The target is a Type II toxin-antitoxin system RelE/ParE family toxin from Parabacteroides.

Target sequence: MEGAKKKPVVVSFLFFSSVDQIFEYGKITFGEKKAIEYENLIYGTVRQLTSSYLLNAEYPYLPTKDKRYRRAILPAHFILYRITKERIEVLNILHQAVSITQVKKNRNIKP

Starting minibinder: MSELQRNLKKLFEILDGYEPGVPFPDYKPFEVVADRPDELSDEELEEVLKKLIKVMKKSGPNTPETYDNFFSTYAAYFRVRGVIERRKAAR

Predicted starting complex, target first:
């Protein structure tokens, strides 16, 4: 298994808005400590994409020749990102139960 | 001076000195302010928000060296903005 060439990671505004919503839900539901821990897990997963972006499977409902749309899986969510020649583009974070249609709406986000 | 006020002063200095591609010298001020935004005055919140927006507008592509600039800036932005909006709604 080859190691991936490092690429810079760019993150959309919508991703951060989604993370804030996840944090607030988690704080109300599970308490502040748990919400902070999950937020840190989310950010840690994004940091790792600079080197790990090929380790996640292609998202099958956005097929491309170069398999550029991928998901990084978290306990209750996934991070949708796009691989380009120059960089990794984090498009959004979505709950695992969202519809395929809702996921596809994120296809054209530009970070 | 309280811990919050010391960290707010440090945060202003860090944001004023921001250069794209250069890691912030310290991330603790972001954490302290982001954890306790309800304790800031309206004036302090607006000033923090203004400085955060300025950094967000100047941000370039993230590299491993600067990921935490990006995460810290955006996390603080949403928490500070949230308090401002809640206070406006309560008035």
């Amino acid at each position: 298994m080859e190691g991936a060439k490092k690429k810079p990671v760019v993150v959309s505004f919508l991703f951060f808005s989604s993370v804030d919503q996840i944090f607030e839900y988690g704080k109300i539901t599970f308490g502040e400590k748990k919400a902070i821990e999950y937020e840190n897990l989310i950010y840690g997963t994004v940091r790792q994409l600079t080197s790990s972006y090929l380790l996640n499977a292609e998202y099958p409902y956005l097929p491309t020749k170069d398999k550029r749309y991928r998901r990084a899986i978290l306990p209750a969510h996934f991070i949708l990102y796009r691989i380009t020649k120059e960089r990794i583009e984090v498009l959004n974070i979505l709950h695992q139960a969202v519809s395929i249609t809702q996921v596809k709406k994120n296809r054209n986000i530009k970070p | 001076m309280s811990e919050l006020q010391r960290n707010l002063k440090k945060l202003f200095e860090i944001l004023d000195g921001y250069e794209p591609g250069v890691p912030f010298p310290d991330y603790k001020p972001f954490e302290v302010v982001a954890d306790r935004p309800d304790e800031l005055s309206d004036e302090e919140l607006e000033e923090v928000l203004k400085k955060l927006i300025k950094v967000m507008k100047k941000s370039g592509p993230n590299t491993p060296e600067t990921y935490d600039n990006f995460f810290s800036t955006y996390a603080a932005y949403f928490r500070v903005r949230g308090v401002i909006e809640r206070r406006k709604a309560a008035r």

All structures and binding effects described here are computed predictions, and none has been measured.

## Round 1: Phe71

What does Phe71→Tyr do in the binder's fourth helix, where the phenylalanine rests against the target's Phe16, Tyr43, Val46 and Arg47?

The variant is predicted to bind far worse than the starting design, which remains the current lead. No reliable bound structure emerges, but the added hydroxyl may be hard to accommodate among these largely nonpolar neighbors.

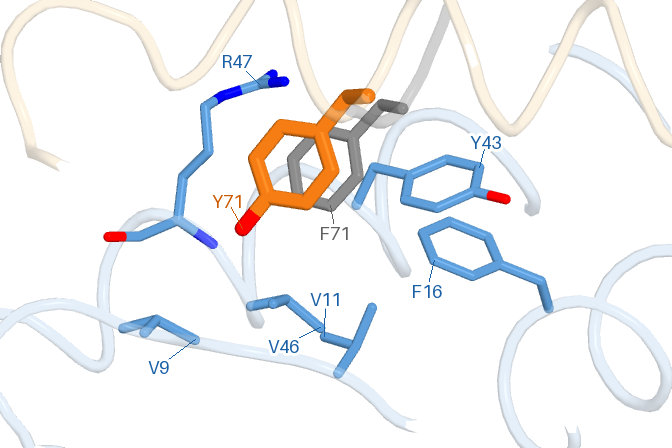
Phe71→Tyr, with the old side chain in gray, the new one in orange and target residues including Phe16, Tyr43, Val46 and Arg47 in blue. Only one of the repeated predictions is pictured each time, with dashes for its possible hydrogen bonds; some don't hold up in repeat predictions, and the text doesn't count them.

## Round 2: Tyr77

The binder's Tyr77 lies against the target's Phe13, so what happens when Tyr77→Val removes its ring?

The mutation is expected to reduce affinity greatly. The binder's placement becomes uncertain, perhaps because valine is too short to reach Phe13 and is also a poor helix former.

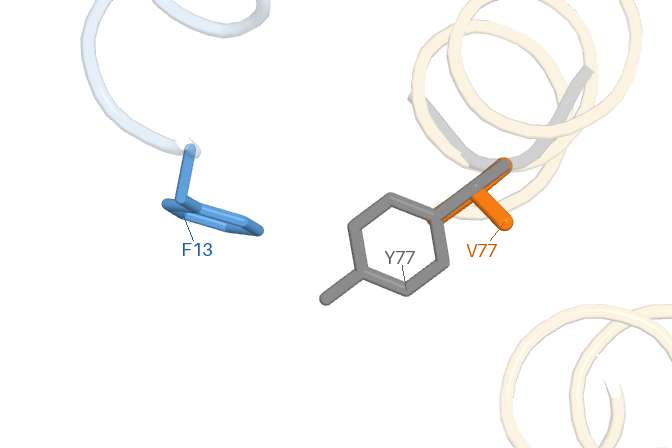
Tyr77→Val overlaid on the current lead's pose, beside target Phe13.

## Round 3: Phe71

How does Phe71→Gln fare, putting a flexible amide where the binder's ring meets the target's Phe16, Tyr43, Val46 and Arg47?

Predicted binding is far worse, and there is no dependable pose to inspect. Glutamine and tyrosine both bring a polar group here, which suggests that the site poorly repays the cost of taking such groups out of water.

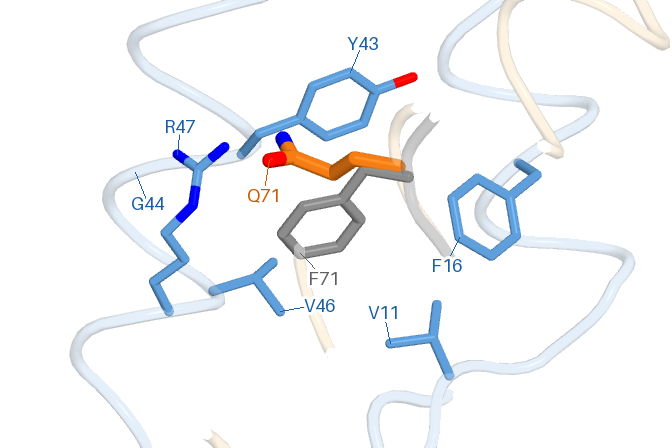
Phe71→Gln overlaid on the current lead's pose, among target residues including Phe16, Tyr43, Val46 and Arg47.

## Round 4: Tyr77

What if Tyr77→Trp enlarges the binder ring that touches the target's Phe13?

This variant is predicted to bind much worse and cannot be placed on the target with confidence. With both a smaller and a larger residue disfavored, the position probably depends on something close to tyrosine's size and shape.

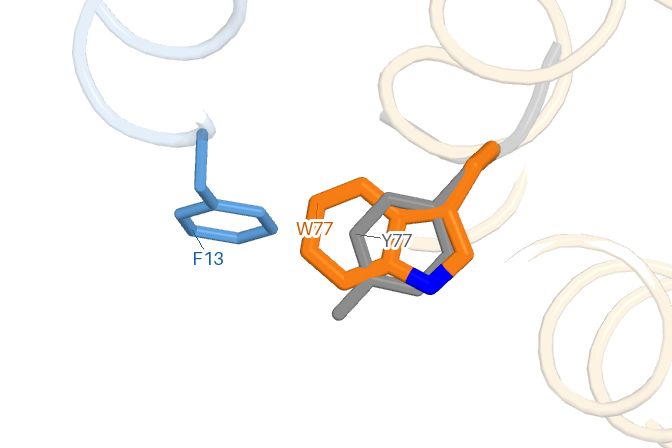
Tyr77→Trp overlaid on the current lead's pose, next to target Phe13.

## Round 5: Phe70

What comes of Phe70→Leu, which swaps a ring for a branched chain where the binder contacts the target's Val11 and Phe16?

It is expected to enhance affinity greatly, and the variant becomes the current lead. Leu70 touches the same two residues, so the contacts alone do not explain the gain. Leucine may simply fit the space more comfortably while keeping it hydrophobic.

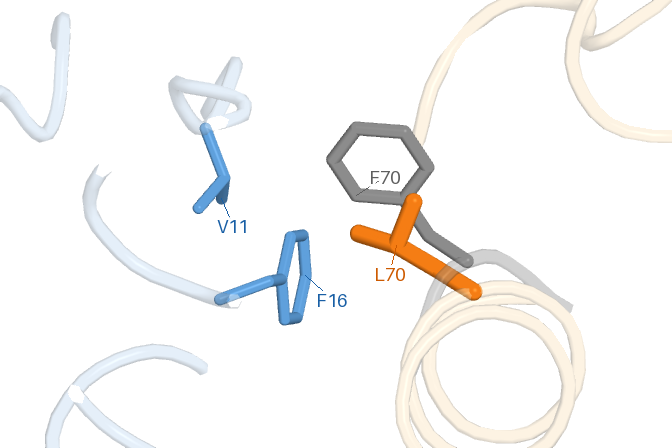
Phe70→Leu with target Val11 and Phe16.

## Round 6: Arg79

The binder's Arg79 leans on the target's Phe23 and forms a salt bridge with its Glu39. What does Arg79→Tyr change?

The design is predicted to bind far worse than the current lead, which now carries Leu70. Its bound arrangement is unclear, but a neutral ring cannot pair charges with Glu39, and that loss is a likely cause.

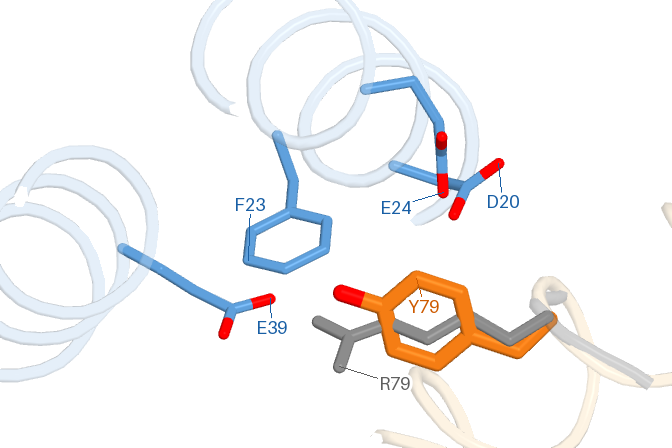
Arg79→Tyr overlaid on the current lead's pose, with target Asp20, Phe23, Glu24 and Glu39.

## Round 7: Leu70

How does Leu70→Ile, an exchange of isomers, affect a binder residue that touches the target's Val11 and Phe16?

The exchange is expected to reduce affinity. Ile70 keeps Phe16 but loses Val11, while the binder's Tyr67 gains a hydrogen bond to the backbone of target Val9. Isoleucine branches closer to the main chain, which probably stops it from spanning both of leucine's partners.

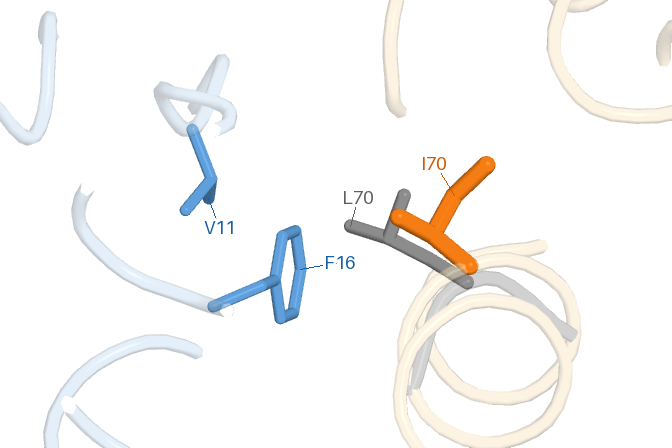
Leu70→Ile with target Val11 and Phe16.

## Round 8: Phe71

With Leu70 in place, the binder's Phe71 sits against the target's Phe16, Tyr43 and Val46. What does Phe71→Tyr do in this setting?

It is again predicted to bind far worse. Tyr71 retains Phe16 and Tyr43 and hydrogen-bonds to the backbone of Tyr43, but it loses Val46, and the binder's Tyr67 comes away from target Val9. Making room for the hydroxyl seems to cost more in packing than the hydrogen bond returns.

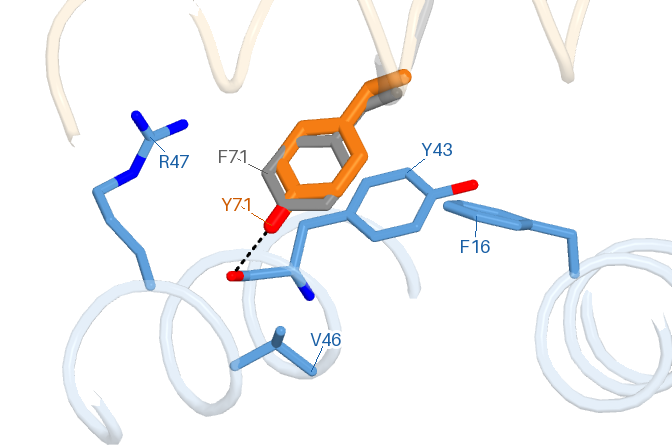
Phe71→Tyr among target Phe16, Tyr43, Val46 and Arg47.

## Round 9: Leu70

What follows when Leu70→Ser puts a small polar residue where the binder covers the target's Val11 and Phe16?

A large drop in affinity is expected. Ser70 only grazes Phe16, probably leaving the hydrophobic patch poorly filled. In the nearby binder loop, Pro61 gains contact with target Val10 and Asn62 forms a backbone-to-backbone hydrogen bond with target Val9, but these do not make up the difference.

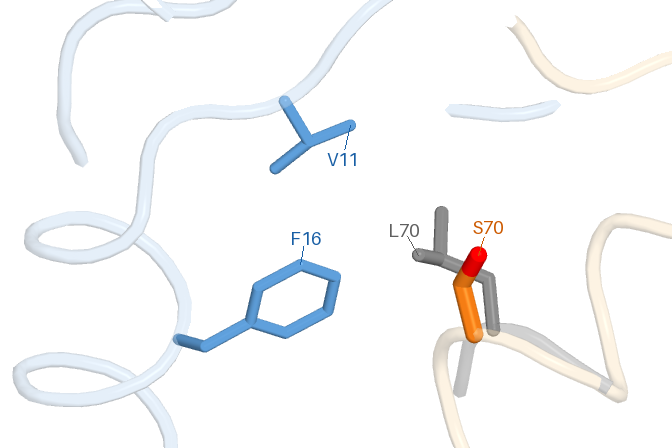
Leu70→Ser beside target Val11 and Phe16.

## Round 10: Phe78

The binder's Phe78 lies along a target helix, touching Phe13, Phe16, Ser17 and Asp20. How does Phe78→His compare?

The histidine variant is predicted to bind much worse, with no trustworthy pose. Its smaller, more polar ring is probably a poor substitute against the target's two phenylalanines, even with serine and aspartate close by.

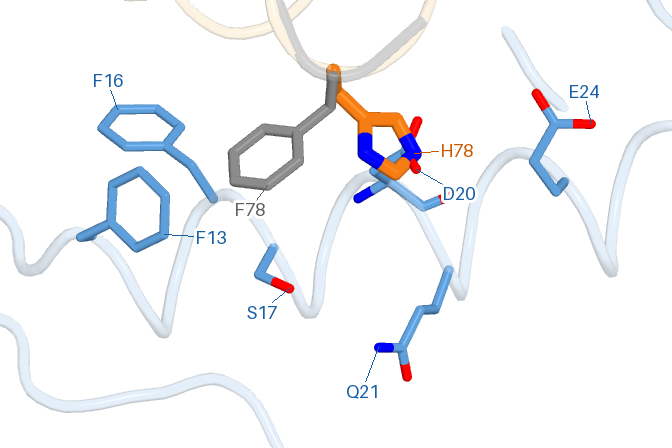
Phe78→His overlaid on the current lead's pose, with target residues including Phe13, Phe16, Ser17 and Asp20.

## Round 11: Tyr67

What is the effect of Tyr67→Leu, early in the binder's fourth helix, where tyrosine contacts the target's Val9 and Arg47?

This design is predicted to bind better and takes over as the current lead. Leu67 keeps Arg47 but gives up Val9. Meanwhile, binder Pro61 settles against target Pro8 and Val10, and binder Asn62 trades its earlier hydrogen bond to the Val9 backbone for one between the two main chains. The smaller side chain may let the loop sit more snugly along the target's strand.

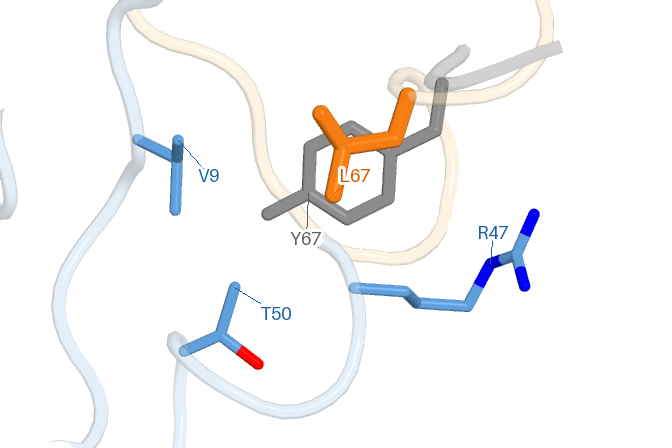
Tyr67→Leu with target Val9, Arg47 and Thr50.

## Round 12: Leu70

Now that the binder carries Leu67, what does Leu70→Tyr do at its contact with the target's Val11 and Phe16?

The mutation is expected to reduce affinity sharply. Tyr70 touches both residues and adds target Val10, and binder Leu67 reaches target Val9. However, binder Pro61 loses Val10, and binder Tyr74 loses target Phe13. The bulky ring appears to gain its extra contact by displacing other parts of the interface.

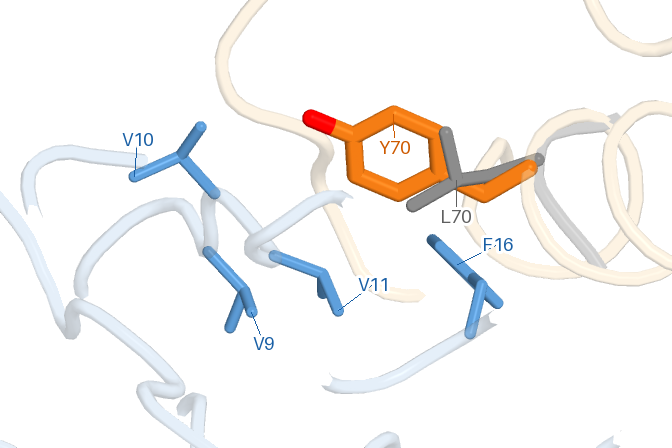
Leu70→Tyr with target Val9, Val10, Val11 and Phe16.

## Round 13: Asn62

The binder's loop residue Asn62 shares a main-chain hydrogen bond with the target's Val9. What happens with Asn62→Phe?

The variant is predicted to bind worse. Phe62 makes the same bond, so the contacts offer no explanation. Asparagine may suit the loop's shape better, since it readily adopts backbone angles that are less favorable for phenylalanine.

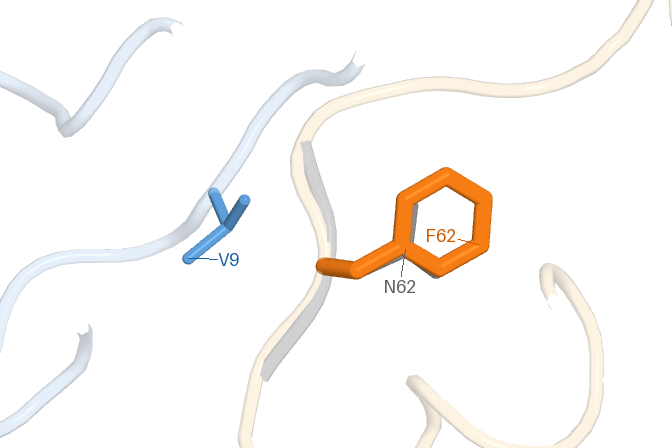
Asn62→Phe next to target Val9.

## Round 14: Pro64

What does Pro64→Glu do by adding a negative charge to the binder's loop, where proline touches the target's Thr50?

It is expected to enhance affinity, so Glu64 joins Leu67 and Leu70 in the current lead. In place of the Thr50 contact, the glutamate forms a salt bridge with target Lys6 and lies against target Arg47. Binder Leu67 also picks up target Val9. The charge pairing probably helps, and releasing proline's hold on the backbone may contribute.

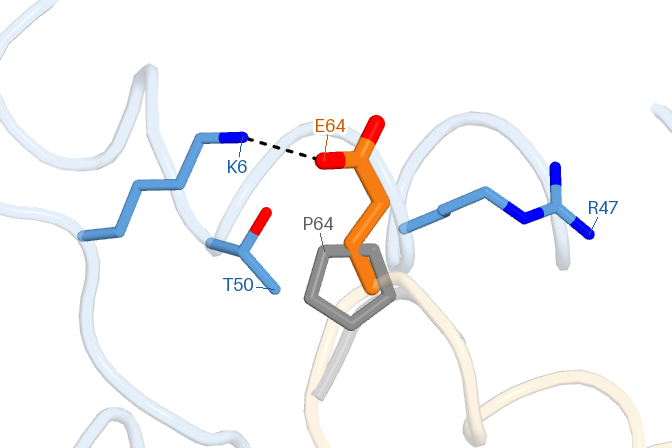
Pro64→Glu with target Lys6, Arg47 and Thr50.

## Round 15: Asp35

Asp35, in the binder's second helix, sits near another negative charge, the target's Glu32. What results from neutralizing it with Asp35→Asn?

Predicted binding is about the same, and the current lead keeps Asp35. Asn35 makes only glancing contact with Glu32. Any repulsion between the two acids may already be weak, as is common when water screens surface charges.

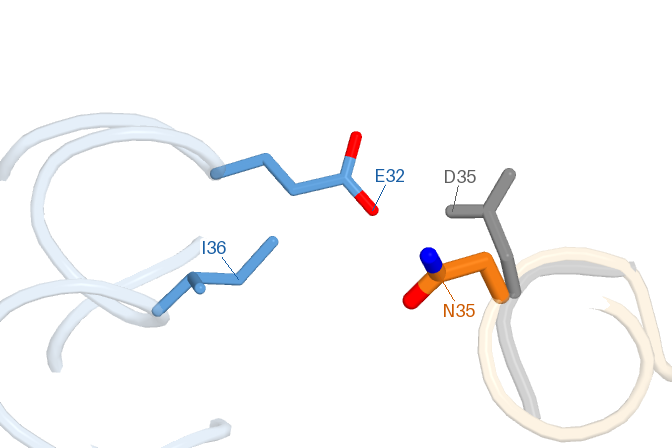
Asp35→Asn near target Glu32 and Ile36.

## Round 16: Leu70

With Glu64 and Leu67 present, how does the binder respond to Leu70→Phe, which restores the starting residue against the target's Val11 and Phe16?

It is predicted to bind far worse, so leucine stays. Phe70 keeps both partners and also reaches target Val10, showing that an added contact need not mean a better design. As with tyrosine, the ring is probably too bulky to fit well.

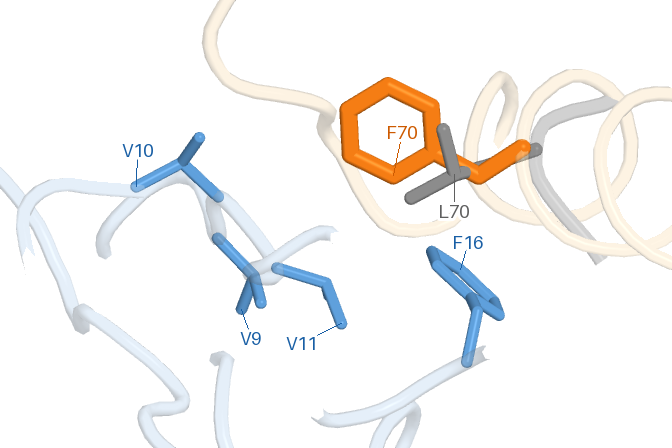
Leu70→Phe with target Val9, Val10, Val11 and Phe16.

## Round 17: Val32

What about Val32→Asp, at a position in the binder's second helix that has no consistent contact with the target?

Affinity is expected to be essentially unchanged, and the mutation is not carried forward. Asp32 finds no lasting partner either, which probably explains why the new charge matters so little.

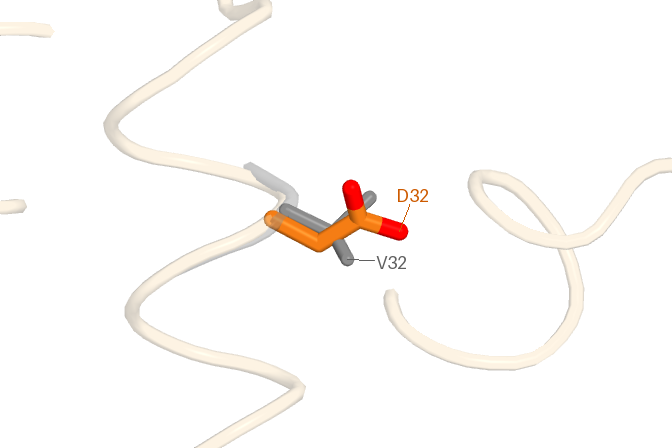
Val32→Asp, with no target residue near enough to be drawn.

## The resulting design

Which variant ranks highest overall?

It is the one carrying Pro64→Glu + Tyr67→Leu + Phe70→Leu. It is predicted to bind far better than the starting design, and its interface is modelled with confidence.

Final sequence: MSELQRNLKKLFEILDGYEPGVPFPDYKPFEVVADRPDELSDEELEEVLKKLIKVMKKSGPNTEETLDNLFSTYAAYFRVRGVIERRKAAR

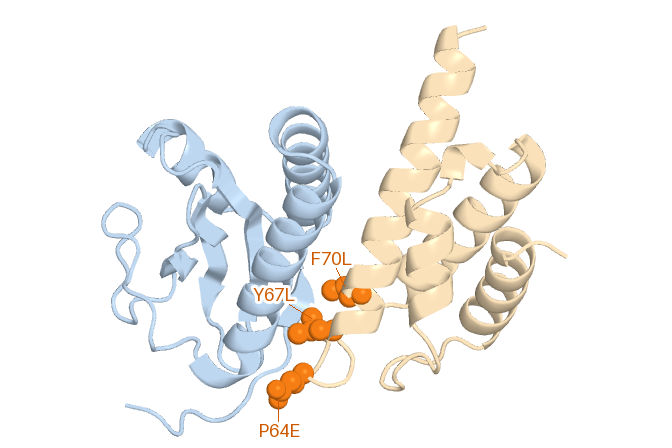
The whole final complex, with the target in pale blue, the binder in pale orange and the side chains that differ from the start as orange spheres.

## What the target asks of a binder

Which features do the predictions favor?

They favor a hydrophobic face on the binder's fourth helix, covering the target's Val11, Phe13, Phe16, Tyr43 and Val46. Binder position 70 does best with leucine, which spans target Val11 and Phe16. Isoleucine is predicted to bind worse there, and serine, phenylalanine and tyrosine far worse. Positions 71 and 78 favor phenylalanine over the more polar replacements tried, and position 77 favors tyrosine over both valine and tryptophan. The binder's Tyr74 and Met56 also touch target Phe13, though neither is varied.

Around this core, the predictions favor complementary charges, with binder Arg79 facing target Glu39 and binder Glu64 facing target Lys6. A further salt bridge, from binder Asp68 to target Arg47, is modelled but untested. Leucine is preferred to tyrosine at binder position 67, with the loop's Pro61 and Asn62 lying along the target from Pro8 to Val10.

The changes to avoid are polar groups at binder positions 70, 71 and 78, aromatic rings at 62, 70 and 79, and a marked change of size at 77. The mutations tried at 32 and 35 make little predicted difference. Across the series, a close fit in the hydrophobic core appears to matter more than an extra contact or hydrogen bond.